The target is an allene oxide cyclase barrel-like domain-containing protein from Micromonosporaceae, possibly just one domain of it.

Target sequence: MYTRRNHLAGLGLGLVAGALAAPSPARARSAVELVAKRKKITLPDLPTPGLTYIATFDLTDPAGAGAGVAAASTSIVDVTLEGPVILSQVVLQLADGEIHYQRLLNRFGAYPRASVGAILGGTGAYAIARGDVQVTWPDQDTIKLALNLVEPST

Starting minibinder, 70 residues: GKVIEERTPNVYVRGVQTGDDMVAHVRIKKSILAGFPEDEEESIEKFRRYLSSYLSKRYIPNVTVFIEAQ

The site spans three stretches of the target: L46 to P49, V79 to P84 with its protruding L81 and E82, and the loop from F108 to Y111. The binder meets them with two strands, loops and a helix. All structures here are modeled, so read every effect on binding as a prediction, not a measurement. Each candidate adds substitutions to the best design so far, the incumbent.

The first candidate combines N10I, F36Y and R49W. Binder N10 hydrogen-bonds to target E82, F36 rests on target F108, and R49 grazes target D45 and L46. Computed binding goes down, and no reliable pose emerges. Isoleucine cannot make asparagine's side-chain hydrogen bond, which may contribute.

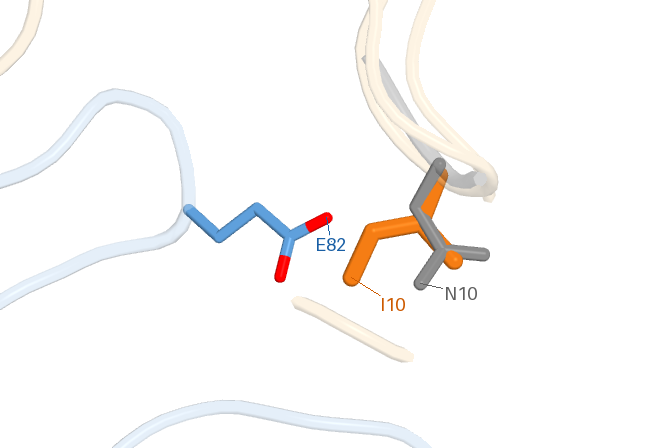
N10I beside target E82, with the old side chain gray, the new one orange and the target blue. Here and below, any dashes link polar atoms that lie close in one sampled model; the description keeps to bonds found in a majority of the models.

F36K and S53E replace binder residues that lie against target F108 and L46, respectively. The pair is predicted to be neutral. K36 only brushes target D139 and E53 has no lasting contact, suggesting that neither original contact contributes much.

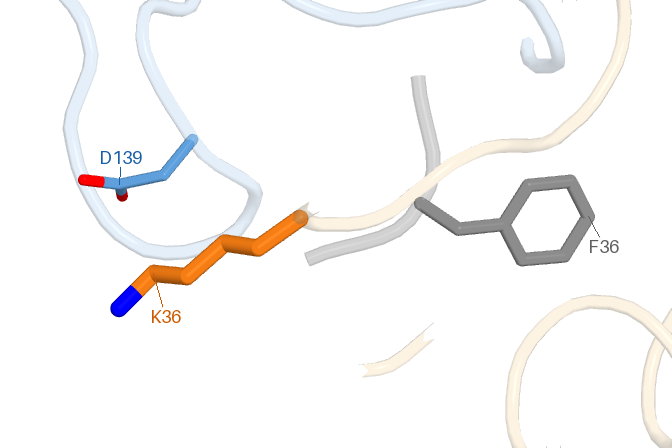
F36K near target D139, with the old binder overlaid on the new pose.

I4V and G15A alter two binder strand positions with no stable target contact. Computed binding is essentially unchanged. The new residues also stay clear of the target, and the fold seems to accept these modest size changes.

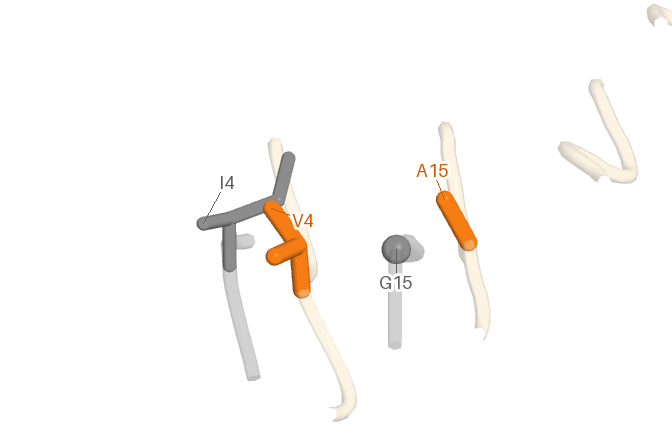
I4V and G15A, with no target residue near enough to draw.

Next come S31L, F36H and R49Y. Binder S31 lies against target A110, F36 against F108, and R49 at the fringe of D45 and L46. This candidate is inferior by the score. Its placement is uncertain, so contacts cannot identify the cause, though a bulky aromatic at binder position 49 has now twice accompanied a loss.

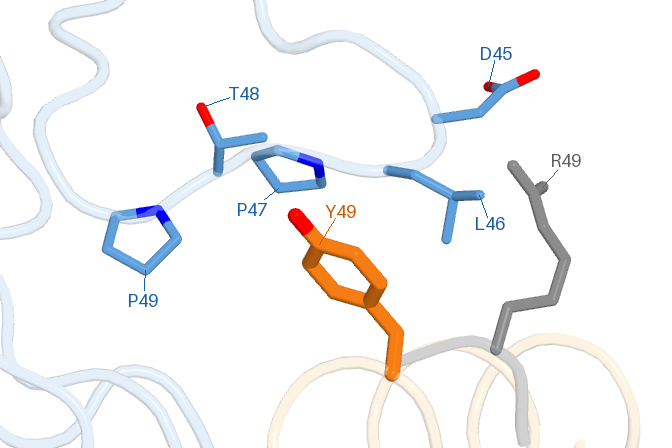
R49Y beside target D45, L46, P47, T48 and P49.

F36Y and F47Y add hydroxyls to the two binder rings touching target F108, while Y54T removes a ring covering target V79, T80 and L81. The combination is predicted to be neutral. Both new tyrosines keep F108, and Y47 hydrogen-bonds to the backbone of L81, but T54 scarcely reaches V79. The new bond may offset the lost packing.

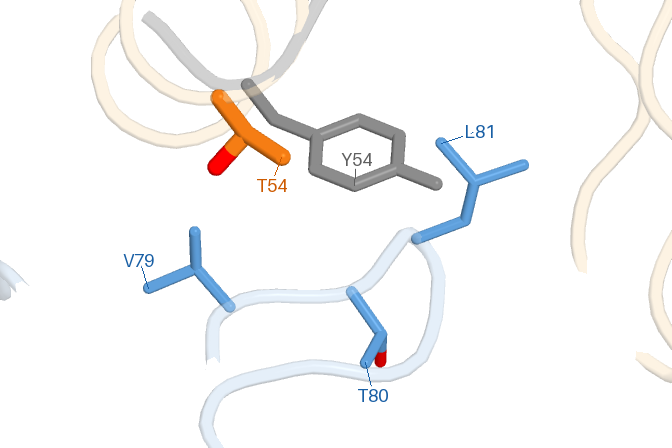
Y54T beside target V79, T80 and L81.

Another candidate carries I32Y, G35D and R49Q. Binder I32 leans on target E82, G35 sits loosely near target R107, G109, Y111, R113 and Q140, and R49 skims D45 and L46. The set is expected to hurt. Y32 hydrogen-bonds to E82's backbone and reaches F108 and G109, and D35 meets Y111, but binder V11 loses E82 and binder L51 loses L81. Glycine permits backbone shapes that other residues resist, so replacing it may strain the loop.

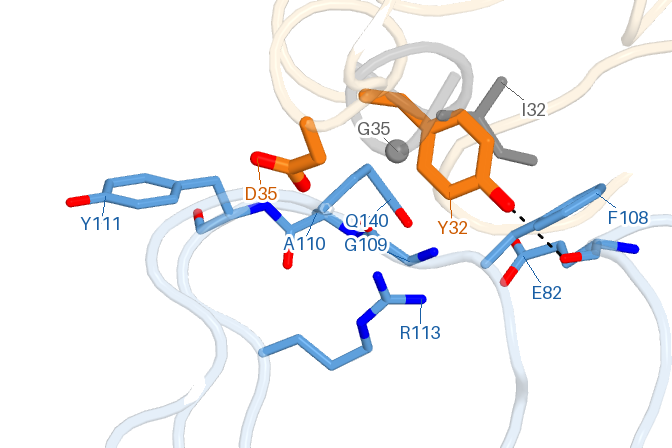
G35D and I32Y among target E82, F108, G109, A110 and Y111.

G35L changes the same loosely contacting glycine, and L51I changes a binder helix residue resting on target L81. Computed binding falls, with no dependable pose. Both replacements of G35 have now accompanied losses, consistent with a need for flexibility, although isoleucine's branching near the backbone could also disturb the helix.

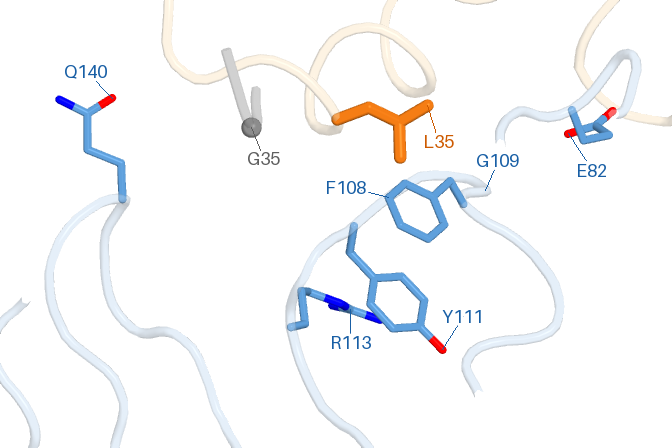
G35L near target F108, G109, Y111, R113 and Q140.

With F36V and R49M, the binder alters its ring on target F108 and its glancing contact with D45 and L46. The score is about level. V36 still touches F108 and M49 grazes L46, while binder A34 gains target A110 and G35 gains a backbone hydrogen bond to target R107. Apparently phenylalanine offers little here that valine cannot.

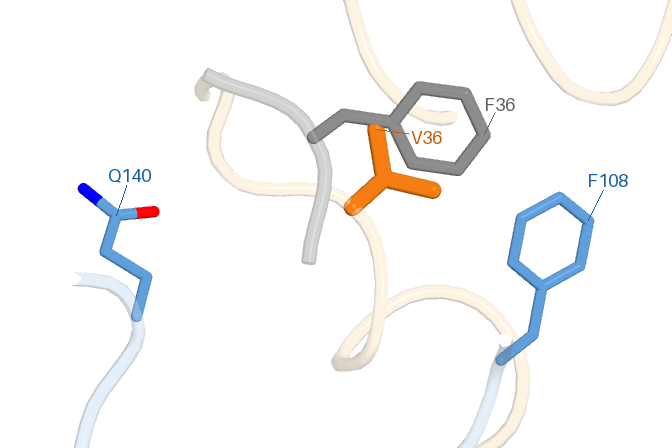
F36V near target F108 and Q140.

E6D, F36L and Y50F follow. Binder E6 brushes target L81, and F36 touches F108. Y50 nestles among target P47, V79, T80, G83, P84 and F108, hydrogen-bonding to the backbone of T80 and G83. The candidate is predicted to be strongly deleterious and has no trustworthy pose. Since position 36 accepts varied residues, the missing Y50 hydroxyl is the leading suspect: without it, backbone groups could be buried with no partner.

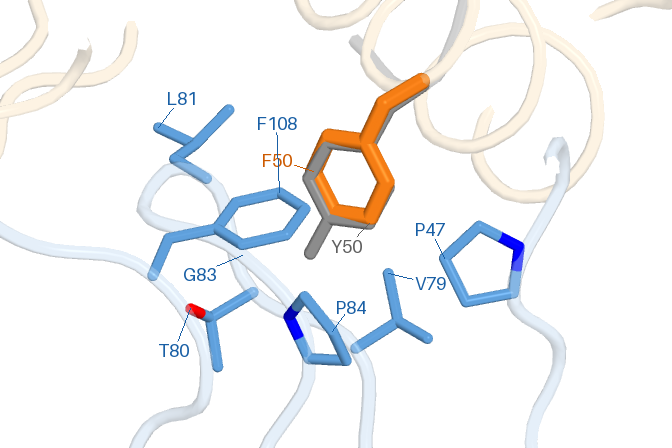
Y50F among target P47, V79, T80, G83, P84 and F108.

The next candidate joins T8S, F36W and E38P. Binder T8 touches target L81 and E82 and hydrogen-bonds to the latter, F36 lies on F108, and E38 has no consistent contact. Computed binding goes up, and this becomes the incumbent. S8 preserves threonine's contacts, W36 extends to target L43 and P47 as well as F108, and P38 skims Q140. Binder V11 loses E82, and V13 and L51 lose L81. Tryptophan's broader face may outweigh those losses, and proline may stiffen the loop.

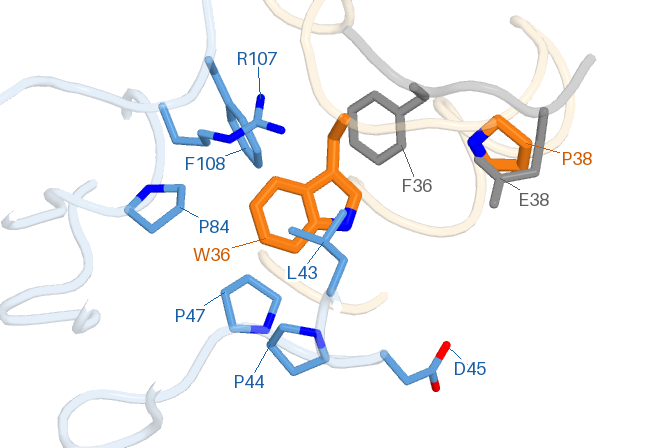
F36W and E38P near target L43, P47, P84 and F108.

W36F shrinks the binder ring spanning target L43, P47 and F108, and F47Y modifies its neighbor on F108. The result is far inferior by the score. F36 retains only F108, while Y47 again hydrogen-bonds to L81's backbone. Because F47Y appeared earlier in a neutral candidate, losing tryptophan's reach is the likelier cause, though it is not tested alone.

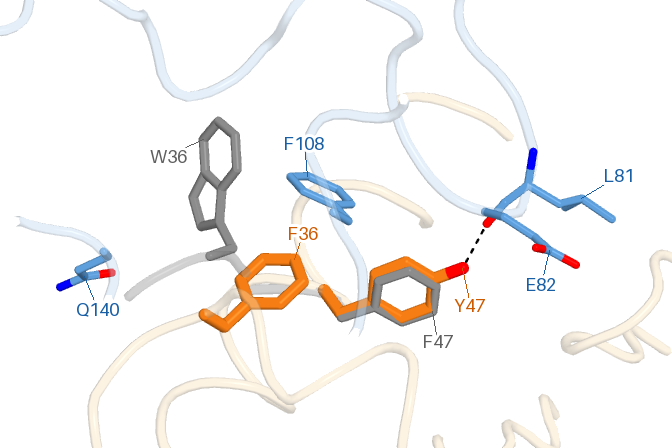
W36F and F47Y near target L81, E82 and F108, with the old binder overlaid on the new pose.

I32V, F47L and S53K change binder residues that contact target E82, F108 and, in the starting design, L46, respectively. Computed binding drops sharply, and the model finds no convincing pose. Two hydrophobic side chains get smaller together, plausibly leaving gaps around E82 and F108.

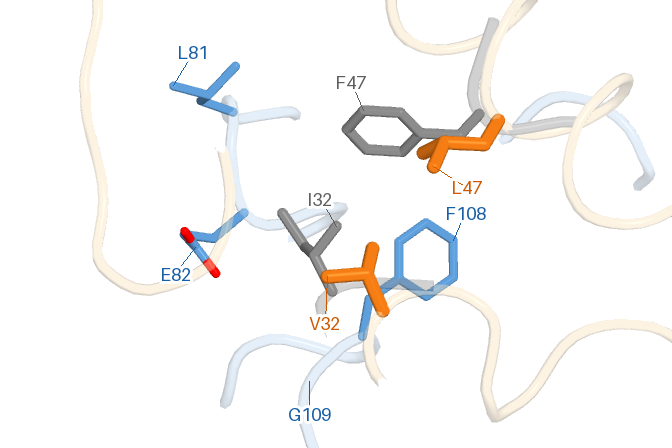
I32V and F47L beside target L81, E82, F108 and G109.

Then come E6L, V11N and Y54E. Binder E6 grazes target L81, V11 rests on it, and Y54 covers V79, T80 and L81. These substitutions are predicted to be deleterious. L6 packs against L81 and N11 hydrogen-bonds to its backbone, but E54 keeps only V79. Binder S31 and I32 gain contacts with target Y111 and G109, while N10 loses E82 entirely. Losing those hydrogen bonds and placing a charge on a hydrophobic patch could both be costly.

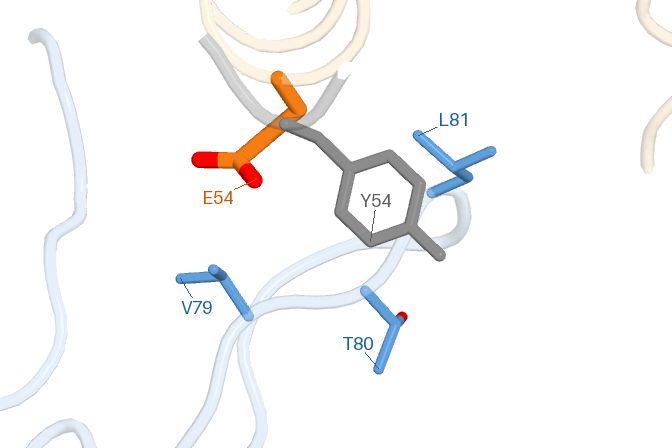
Y54E beside target V79, T80 and L81.

S8F replaces a binder residue that touches target L81 and hydrogen-bonds to E82, and Y54D replaces the ring over V79 to L81. The pair is expected to hurt badly, and its pose is unresolved. Phenylalanine cannot supply serine's hydrogen bond. Position 54 has accepted threonine but neither acid, hinting that negative charge matters more than lost size, though other substitutions accompany each.

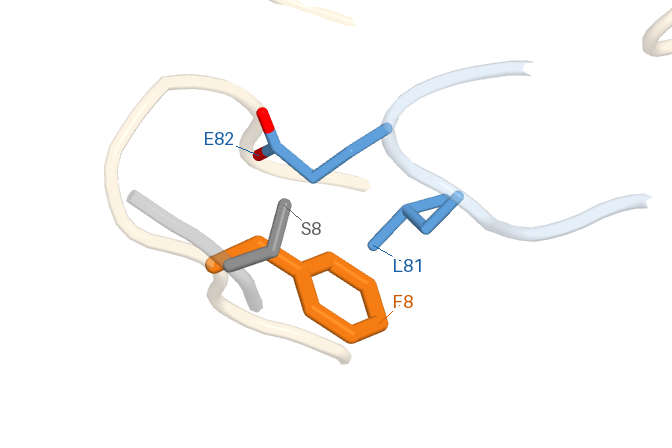
S8F near target L81 and E82, with the variant overlaid on the earlier design's pose.

R49K and Y50W alter adjacent binder helix residues. R49 is marginal to the site, whereas Y50 fits among target P47, V79, G83 and P84 and bonds to the backbone of T80 and G83. Computed binding goes down steeply, leaving no credible pose. Lysine is a mild change, so suspicion falls on tryptophan, which, like phenylalanine, lacks tyrosine's hydroxyl.

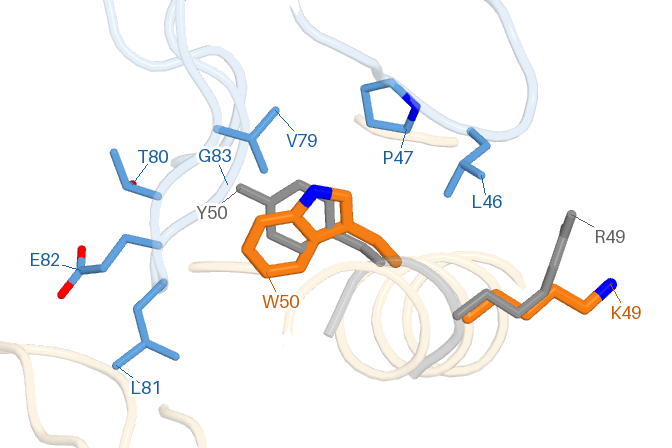
Y50W and R49K near target L46, P47, V79, T80 and G83.

I32W and K57R replace a binder loop residue on target E82 and a helix residue just reaching target T48. This candidate is superior by the score and becomes the incumbent. W32 covers E82, F108 and G109 and forms a backbone-to-backbone hydrogen bond with A110, while R57 settles against T48. Binder S31 gives up its own backbone bond to A110, and A34 trades packing on Y111 for a backbone bond. The larger ring may seat the loop better. Tyrosine made similar contacts in an inferior candidate, but that one also changed G35 and R49.

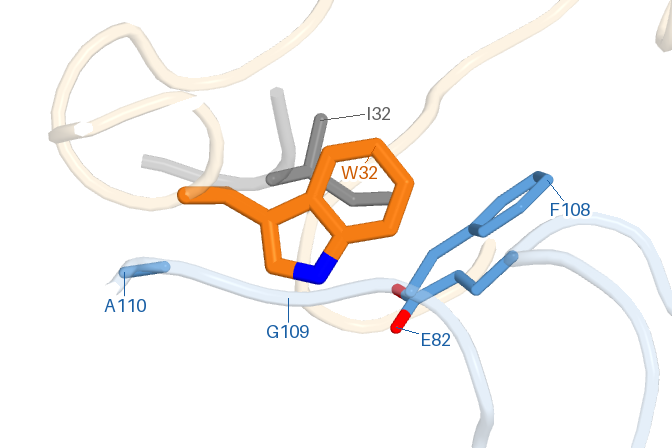
I32W beside target E82, F108, G109 and A110, with the old binder overlaid on the new pose.

The best design overall carries T8S, I32W, F36W, E38P and K57R. It is far superior to the start by the score, and its interface is predicted with confidence.

Final sequence: GKVIEERSPNVYVRGVQTGDDMVAHVRIKKSWLAGWPPDEEESIEKFRRYLSSYLSRRYIPNVTVFIEAQ

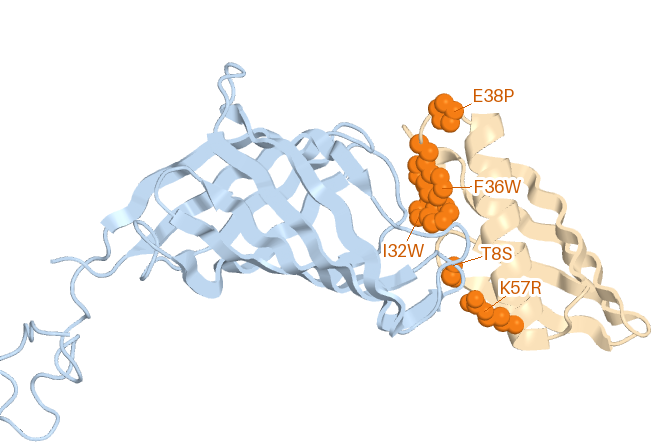
The final complex, target pale blue and binder pale orange, with side chains that differ from the start as orange spheres.

The predictions favor a binder with tyrosine at position 50, its ring against target P47, G83, P84 and F108 and its hydroxyl available to the backbone of T80 and G83. They favor broad aromatic faces around target F108: F47, W32 and W36, the last of which also covers G109 and Y111 in the final model. Target E82 suits small hydrogen-bonding partners at binder positions 8 and 10, while target V79 and L81 suit uncharged cover from V11, V13 and Y54. At the rim, R57 rests on target T48.

The predictions discourage replacing binder Y50 or G35, shrinking the side chains around target F108 once W36 is in place, and putting acids at position 54 or bulky rings at 8 and 49. Every candidate changes several residues at once, so these position-by-position preferences remain inferences.